Designing a nanobody against ribosome-binding factor A

The starting design is a 121-residue nanobody that sits across a helix and the neighbouring strands of its target, ribosome-binding factor A from Bacillales. Every structure and outcome described here is computed, and none is measured.

Target sequence: MKLRVQRIALQLQREMSDILQHHLKDPRIGFVTVTDVDVTNDLAYAKIYVSVMGTEEQKQESMRGLERAKGFIRSELGARMRLRVVPELQFRLDQSIDYSARIEHVLHEILPPDDTLKVERKGDDEDQ

Starting design: QVQLVESGGGVVQPGRSLRLSCAASGFTFSYYRMGWYRQAPGKQRELVASITPVLDITYYADSVKGRFTISRDNSKNTMYLQMNSLKPEDTAVYYCAKLSYSNDELVADVWGQGTQVTVSS

Numbering is sequential along each chain and follows no antibody scheme. In CDR1, Thr28 and Tyr31 lie against the target helix around Gln6, while Arg33 forms salt bridges with target Asp36 and Asp94. CDR2 spans target Gln13 and Thr35. In CDR3, Tyr101 and Asp104 meet the strands around target Tyr49. This design is the first running best.

Trial 1. The binder receives tyrosine in place of Glu105 and tryptophan in place of Ala108, two CDR3 residues with no steady target contact. The variant scores far below the start. No reliable pose emerges, so contacts cannot explain the loss.

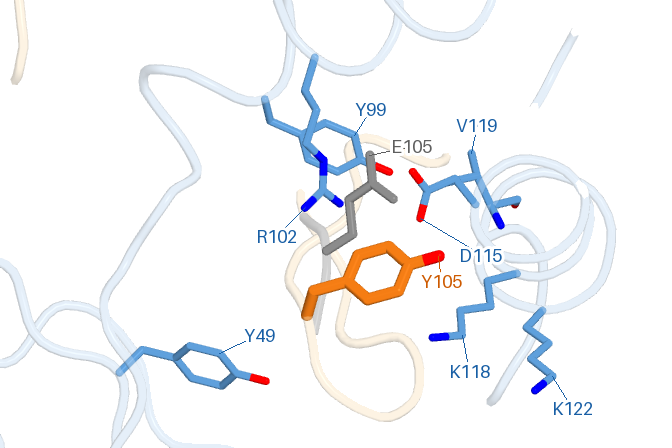
Tyrosine (orange) in place of Glu105 (gray), with target residues in blue, including Tyr49, Tyr99 and Arg102. Dashes in these pictures mark polar contacts in a single prediction; the text follows the consensus of the predictions, so the two can differ.

Trial 2. Alanine goes in place of Asp104, which forms salt bridges with target Lys47 and Arg92 and a hydrogen bond with Tyr49. The result is a far poorer predicted binder. It cannot be placed with confidence, which suggests that the carboxylate helps anchor CDR3 to this basic patch.

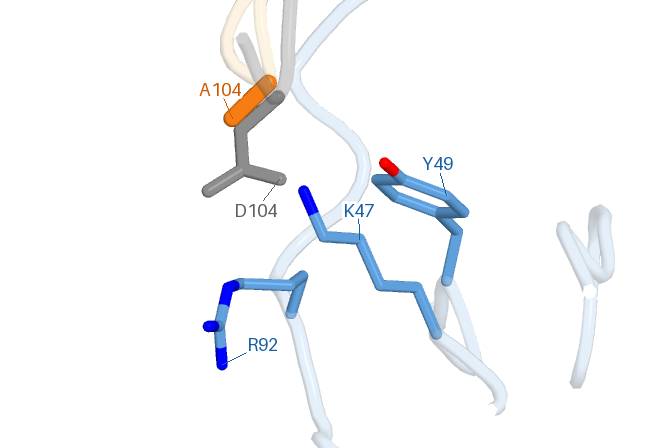
Alanine in place of Asp104, overlaid on the earlier pose, with target Lys47, Tyr49 and Arg92.

Trial 3. The substitutions are phenylalanine in place of Tyr32, which grazes target Gln6, and histidine in place of Tyr101, which rests against target Asp36 and Tyr49. This design scores far above the start and becomes the running best. In a shifted pose, Phe32 packs against Gln6, and His101 hydrogen-bonds to Asp36 while staying against Tyr49. Binder Thr28 gains a backbone hydrogen bond to Gln6, and Tyr31 bonds to the backbone of target Val37. Histidine may suit the acidic Asp36, and losing a hydroxyl may let CDR1 settle closer, but the two effects cannot be separated.

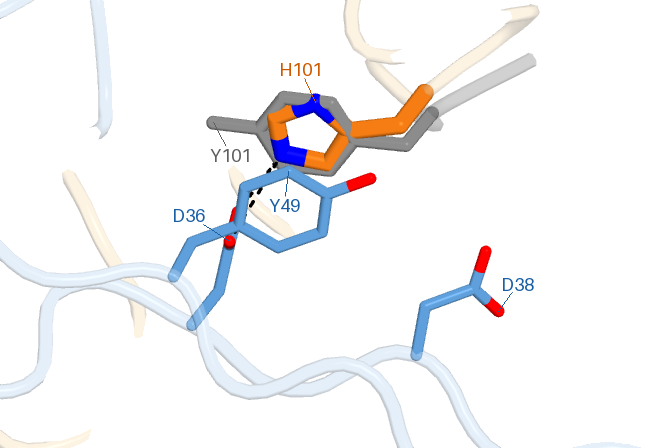
Histidine in place of Tyr101, with the old binder overlaid on the new pose beside target Asp36, Asp38 and Tyr49.

Trial 4. Tyrosine is tried in place of Leu99, a CDR3 residue without a steady target contact. The variant is expected to be a much weaker binder than the running best. Tyr99 finds no partner either, but the pose moves and binder Thr28 loses its packing and backbone bond to target Gln6. The larger ring probably disturbs the loops indirectly.

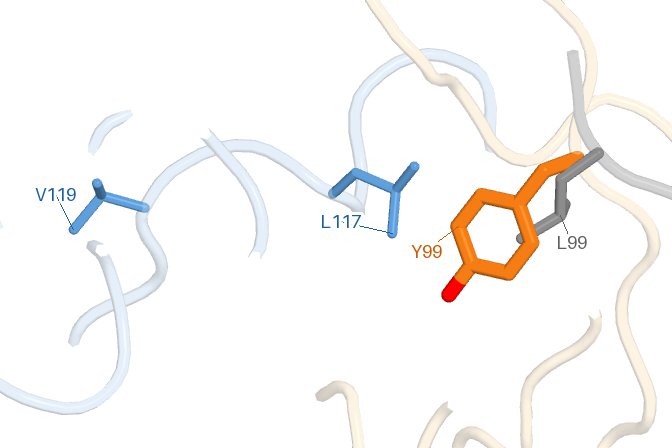
Tyrosine in place of Leu99, with target Leu117 and Val119.

Trial 5. This trial puts valine in place of Ser30, which brushes target Leu10, and glutamine in place of Leu55, a CDR2 residue lightly touching target Ser17, Thr33 and Val34. It scores below the running best. Val30 packs against Leu10 and Gln55 hydrogen-bonds to Ser17, but binder Val54 loses target Arg14 as the pose shifts. The new contacts apparently do not repay that rearrangement.

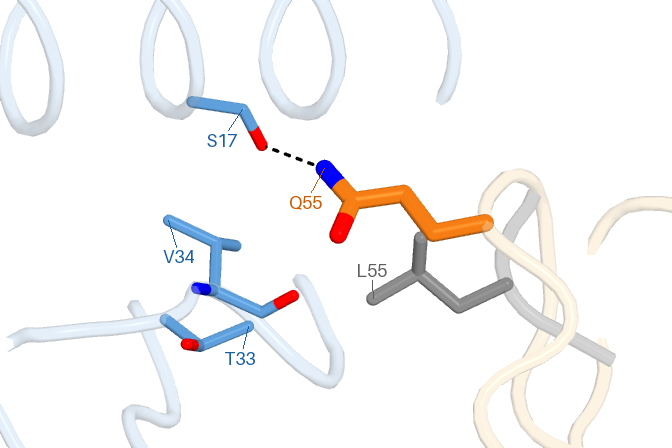
Glutamine in place of Leu55, with target Ser17, Thr33 and Val34.

Trial 6. Isoleucine goes in place of Tyr31, which touches target Met1, Gln6, Ala9, Leu10 and Val37, and tyrosine in place of Asp104, the partner of target Lys47 and Arg92. The design is a far poorer predicted binder. Ile31 reaches only Gln6 and Leu10, while Tyr104 hydrogen-bonds to Arg92 but forms no salt bridge. Shorter reach, lost charge or both could be responsible.

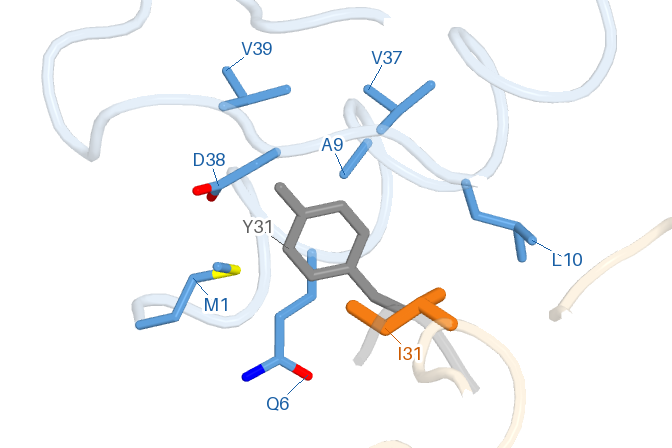
Isoleucine in place of Tyr31, with target residues including Gln6, Leu10 and Val37.

Trial 7. The binder takes aspartate in place of Thr28, which hydrogen-bonds to target Gln6 through both backbone and side chain, and leucine in place of Ala108, which has no steady contact. It is expected to be a weaker binder. Asp28 still touches Gln6 but loses both bonds, binder Tyr31 and Phe32 lose packing, and Leu108 finds no partner. A charge may sit poorly near the helix's leucines, though Leu108 could also contribute.

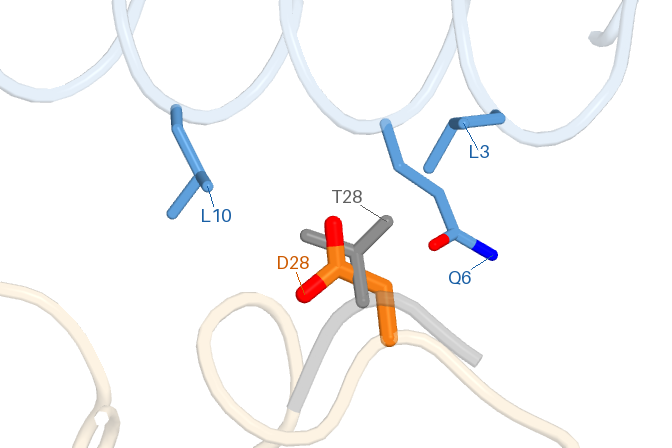
Aspartate in place of Thr28, with target Leu3, Gln6 and Leu10.

Trial 8. Proline in place of Thr28 and tyrosine in place of Phe32 alter two CDR1 residues lying against target Gln6. The variant scores below the running best. Pro28 keeps the packing but not the hydrogen bonds, consistent with proline having neither a backbone NH nor a hydroxyl. Tyr32 only grazes target Met1. Either change could loosen the hold on the helix.

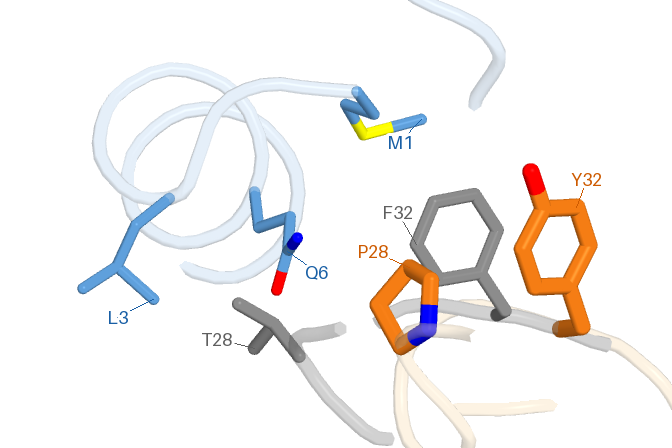
Proline in place of Thr28 and tyrosine in place of Phe32, with target Met1, Leu3 and Gln6.

Trial 9. In CDR2, valine goes in place of Pro53, which rests on target Asp36 and makes a backbone hydrogen bond to Gln13. This is a far poorer predicted binder. Val53 hardly reaches Gln13, and binder Thr28 and Tyr31 also lose contacts. Proline's rigid ring may hold a loop shape that helps seat the whole nanobody.

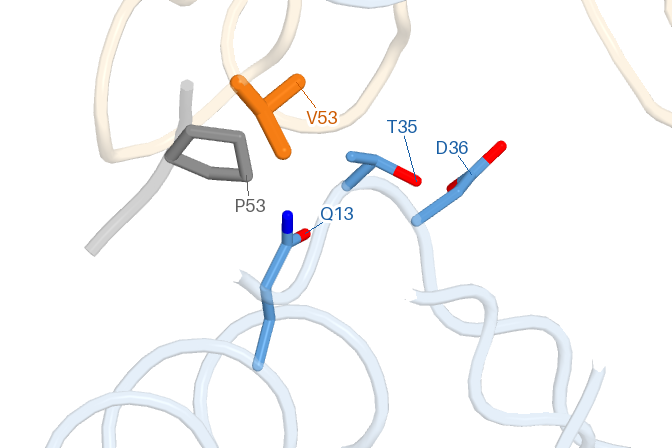
Valine in place of Pro53, with target Gln13, Thr35 and Asp36.

Trial 10. CDR3 receives tyrosine in place of His101, which hydrogen-bonds to target Asp36, and glutamine in place of Asp104, which engages target Lys47, Tyr49 and Arg92. The design scores far below the running best. Tyr101 packs without that hydrogen bond, and Gln104 merely skims the patch. A neutral amide probably cannot stand in for the carboxylate, although the two substitutions may share the cost.

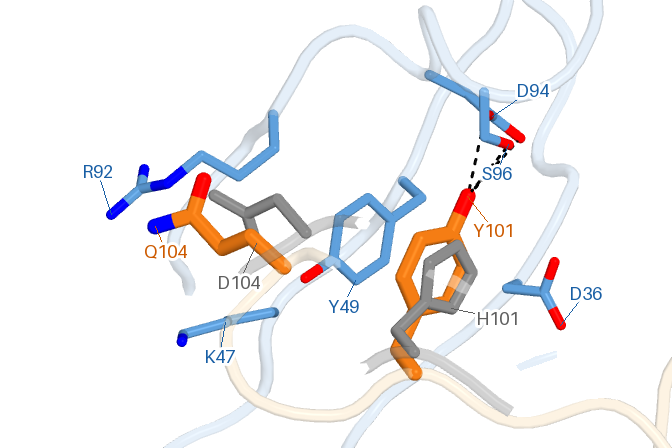
Tyrosine in place of His101 and glutamine in place of Asp104, with the old binder overlaid on the new pose near target Asp36, Lys47, Tyr49 and Arg92.

Trial 11. Methionine is tried in place of Asp104, opposite target Lys47 and Arg92. A much weaker binder is expected. As with alanine, there is no dependable pose, suggesting that a longer nonpolar chain does not make up for the missing charge.

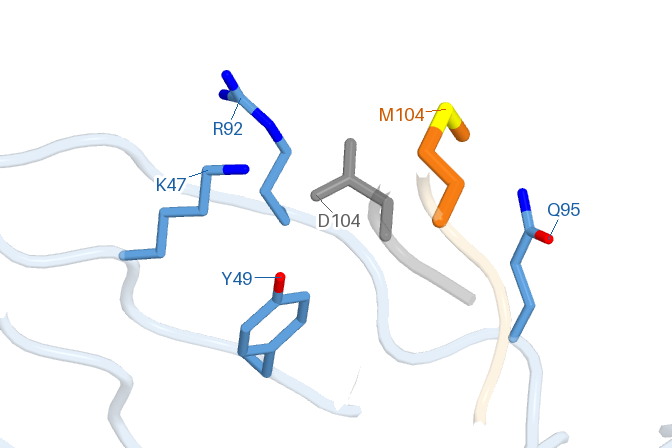
Methionine in place of Asp104, overlaid on the earlier pose, with target Lys47, Tyr49, Arg92 and Gln95.

Trial 12. CDR2 takes glutamate in place of Val54, which lies against target Gln13 and Arg14, and histidine in place of Tyr59, which brushes target Ser96. The variant scores far below the running best. Glutamate might seem a natural partner for Arg14, but the pose is too uncertain to show any pairing or explain the loss.

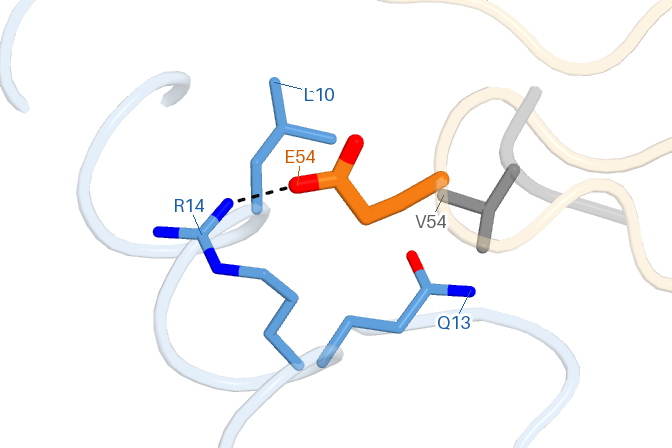
Glutamate in place of Val54, with target Leu10, Gln13 and Arg14.

Trial 13. Glutamate goes in place of Phe32, whose ring lies against target Gln6. The result is a far poorer predicted binder. Glu32 makes no lasting contact, binder Thr28 loses its packing and backbone bond to Gln6, and Tyr31 leaves target Met1. The ring probably supports the surrounding CDR1 contacts as well as making its own.

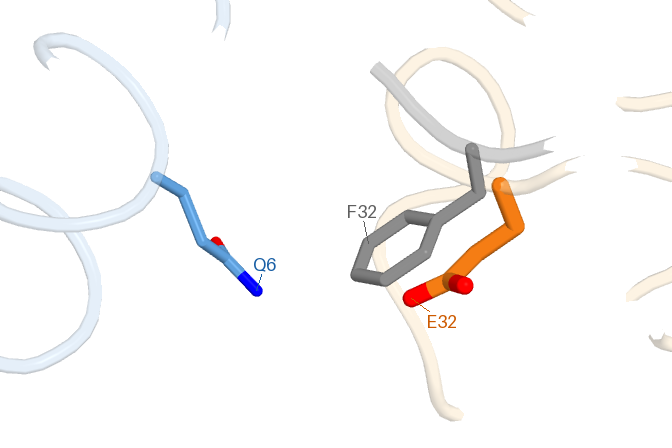
Glutamate in place of Phe32, with target Gln6.

Trial 14. Tyrosine in place of Asp104, the partner of target Lys47, Tyr49 and Arg92, is now tested alone. The design is expected to be a much weaker binder. Tyr104 only leans on Arg92, again pointing to the lost salt bridges. Since this substitution suffices for a large loss, trial 6 says little about isoleucine at binder position 31.

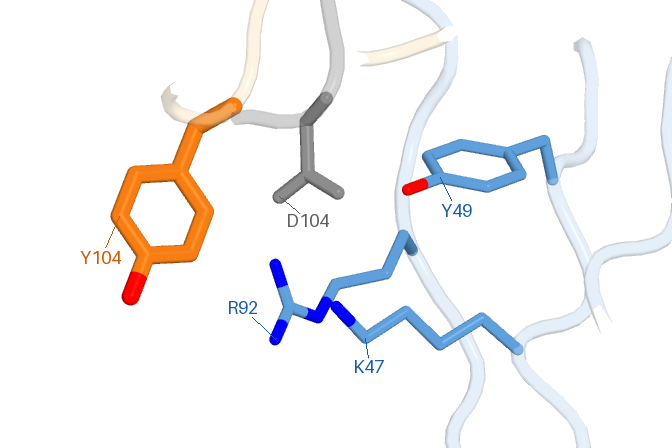
Tyrosine in place of Asp104, with target Lys47, Tyr49 and Arg92.

Trial 15. Isoleucine goes in place of Thr28, which packs against and hydrogen-bonds to target Gln6. The variant is a better predicted binder and becomes the running best. Ile28 gives up the side-chain hydrogen bond, keeps the backbone one, and extends its packing to target Leu3 and Arg7. Branched like threonine but larger and nonpolar, it likely covers this part of the helix more fully.

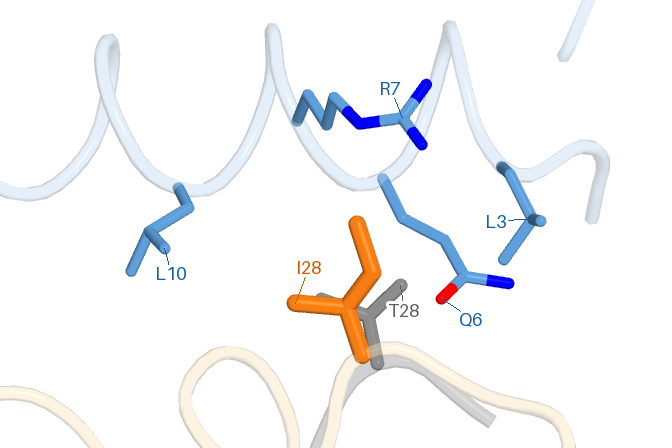
Isoleucine in place of Thr28, with target Leu3, Gln6, Arg7 and Leu10.

Trial 16. The substitutions are proline in place of Phe32, which touches target Gln6, and lysine in place of Arg33, which pairs with target Asp36 and Asp94 and hydrogen-bonds to Thr35 and Ser96. The design scores below the new running best. Pro32 has no steady contact, and Lys33 keeps only the Asp94 bridge while adding packing against target Ile97. Lysine's single amino group probably cannot span arginine's network, though the lost ring may matter too.

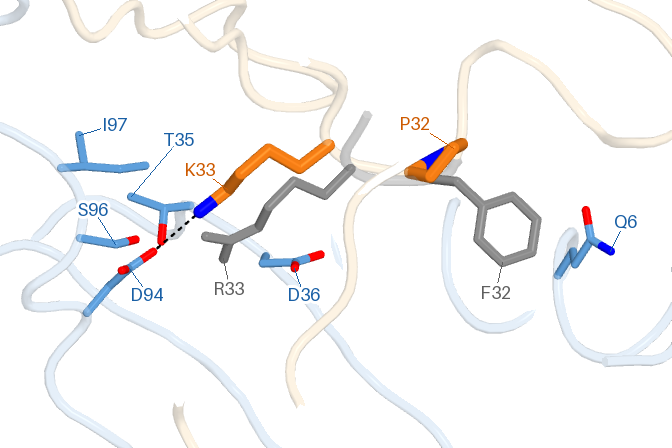
Proline in place of Phe32 and lysine in place of Arg33, with target residues including Gln6, Asp36, Asp94 and Ile97.

Trial 17. Tryptophan goes in place of Ile28, which covers target Leu3, Gln6 and Arg7. This is a far poorer predicted binder. Trp28 reaches target Leu10 as well, but the backbone bond to Gln6 disappears, along with binder Phe32's packing there. The bulky ring seems to displace CDR1 even as it touches more of the helix.

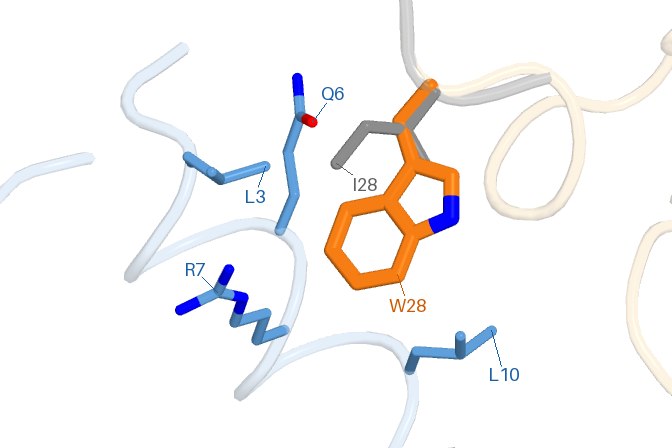
Tryptophan in place of Ile28, with the old binder overlaid on the new pose beside target Leu3, Gln6, Arg7 and Leu10.

Trial 18. Asparagine is tried in place of Pro53, which in the running best only brushes target Gln13, Thr35 and Asp36. The variant scores far below that design. Asn53 hydrogen-bonds to Gln13, but binder Thr52 and Val54 lose their packing against target Thr35 and Arg14, respectively. As with valine, the likely cost is the loop shape that proline provides.

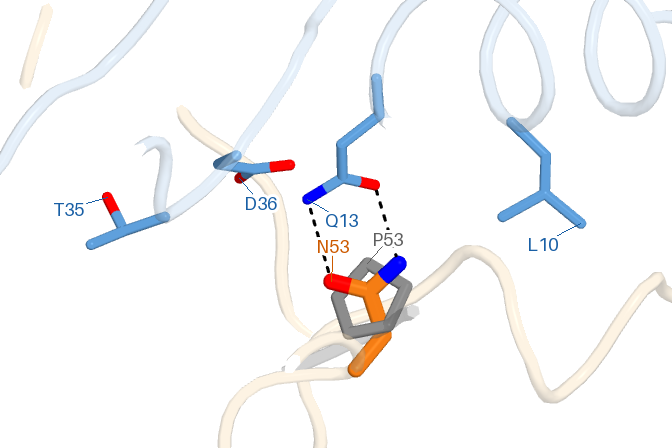
Asparagine in place of Pro53, with target Leu10, Gln13, Thr35 and Asp36.

The best design overall comes from trial 15. It carries isoleucine in place of Thr28, phenylalanine in place of Tyr32 and histidine in place of Tyr101. It is a far better predicted binder than the start, and its interface is modelled with confidence.

Final design: QVQLVESGGGVVQPGRSLRLSCAASGFIFSYFRMGWYRQAPGKQRELVASITPVLDITYYADSVKGRFTISRDNSKNTMYLQMNSLKPEDTAVYYCAKLSHSNDELVADVWGQGTQVTVSS

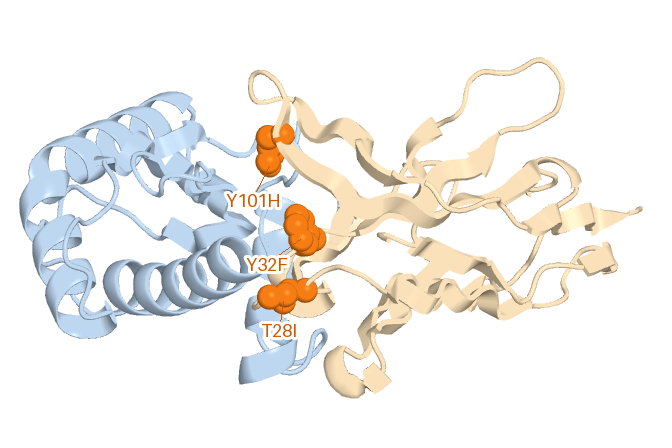
The final complex, with the target pale blue, the binder pale orange and the side chains that differ from the start as orange spheres.

Against the target helix around Gln6, the predictions favor a medium-sized, branched, nonpolar side chain at binder position 28 that preserves the backbone hydrogen bond. Beside it they favor Phe32 and retain Tyr31, which reaches the backbone of target Val37. In CDR2 they favor Pro53, with Val54 resting against target Gln13 and Arg14.

On the strands, the predictions favor matched charges and hydrogen bonds: binder Arg33 for target Asp36 and Asp94, binder His101 for Asp36, and binder Asp104 for target Lys47 and Arg92. The evidence is firmest for Asp104, while His101 is never tested alone. They disfavor neutral residues at binder position 104, glutamate at 32, replacing Pro53, and large rings at 28 or 99. Across these predictions, a new contact seldom helps when it unseats the contacts around it.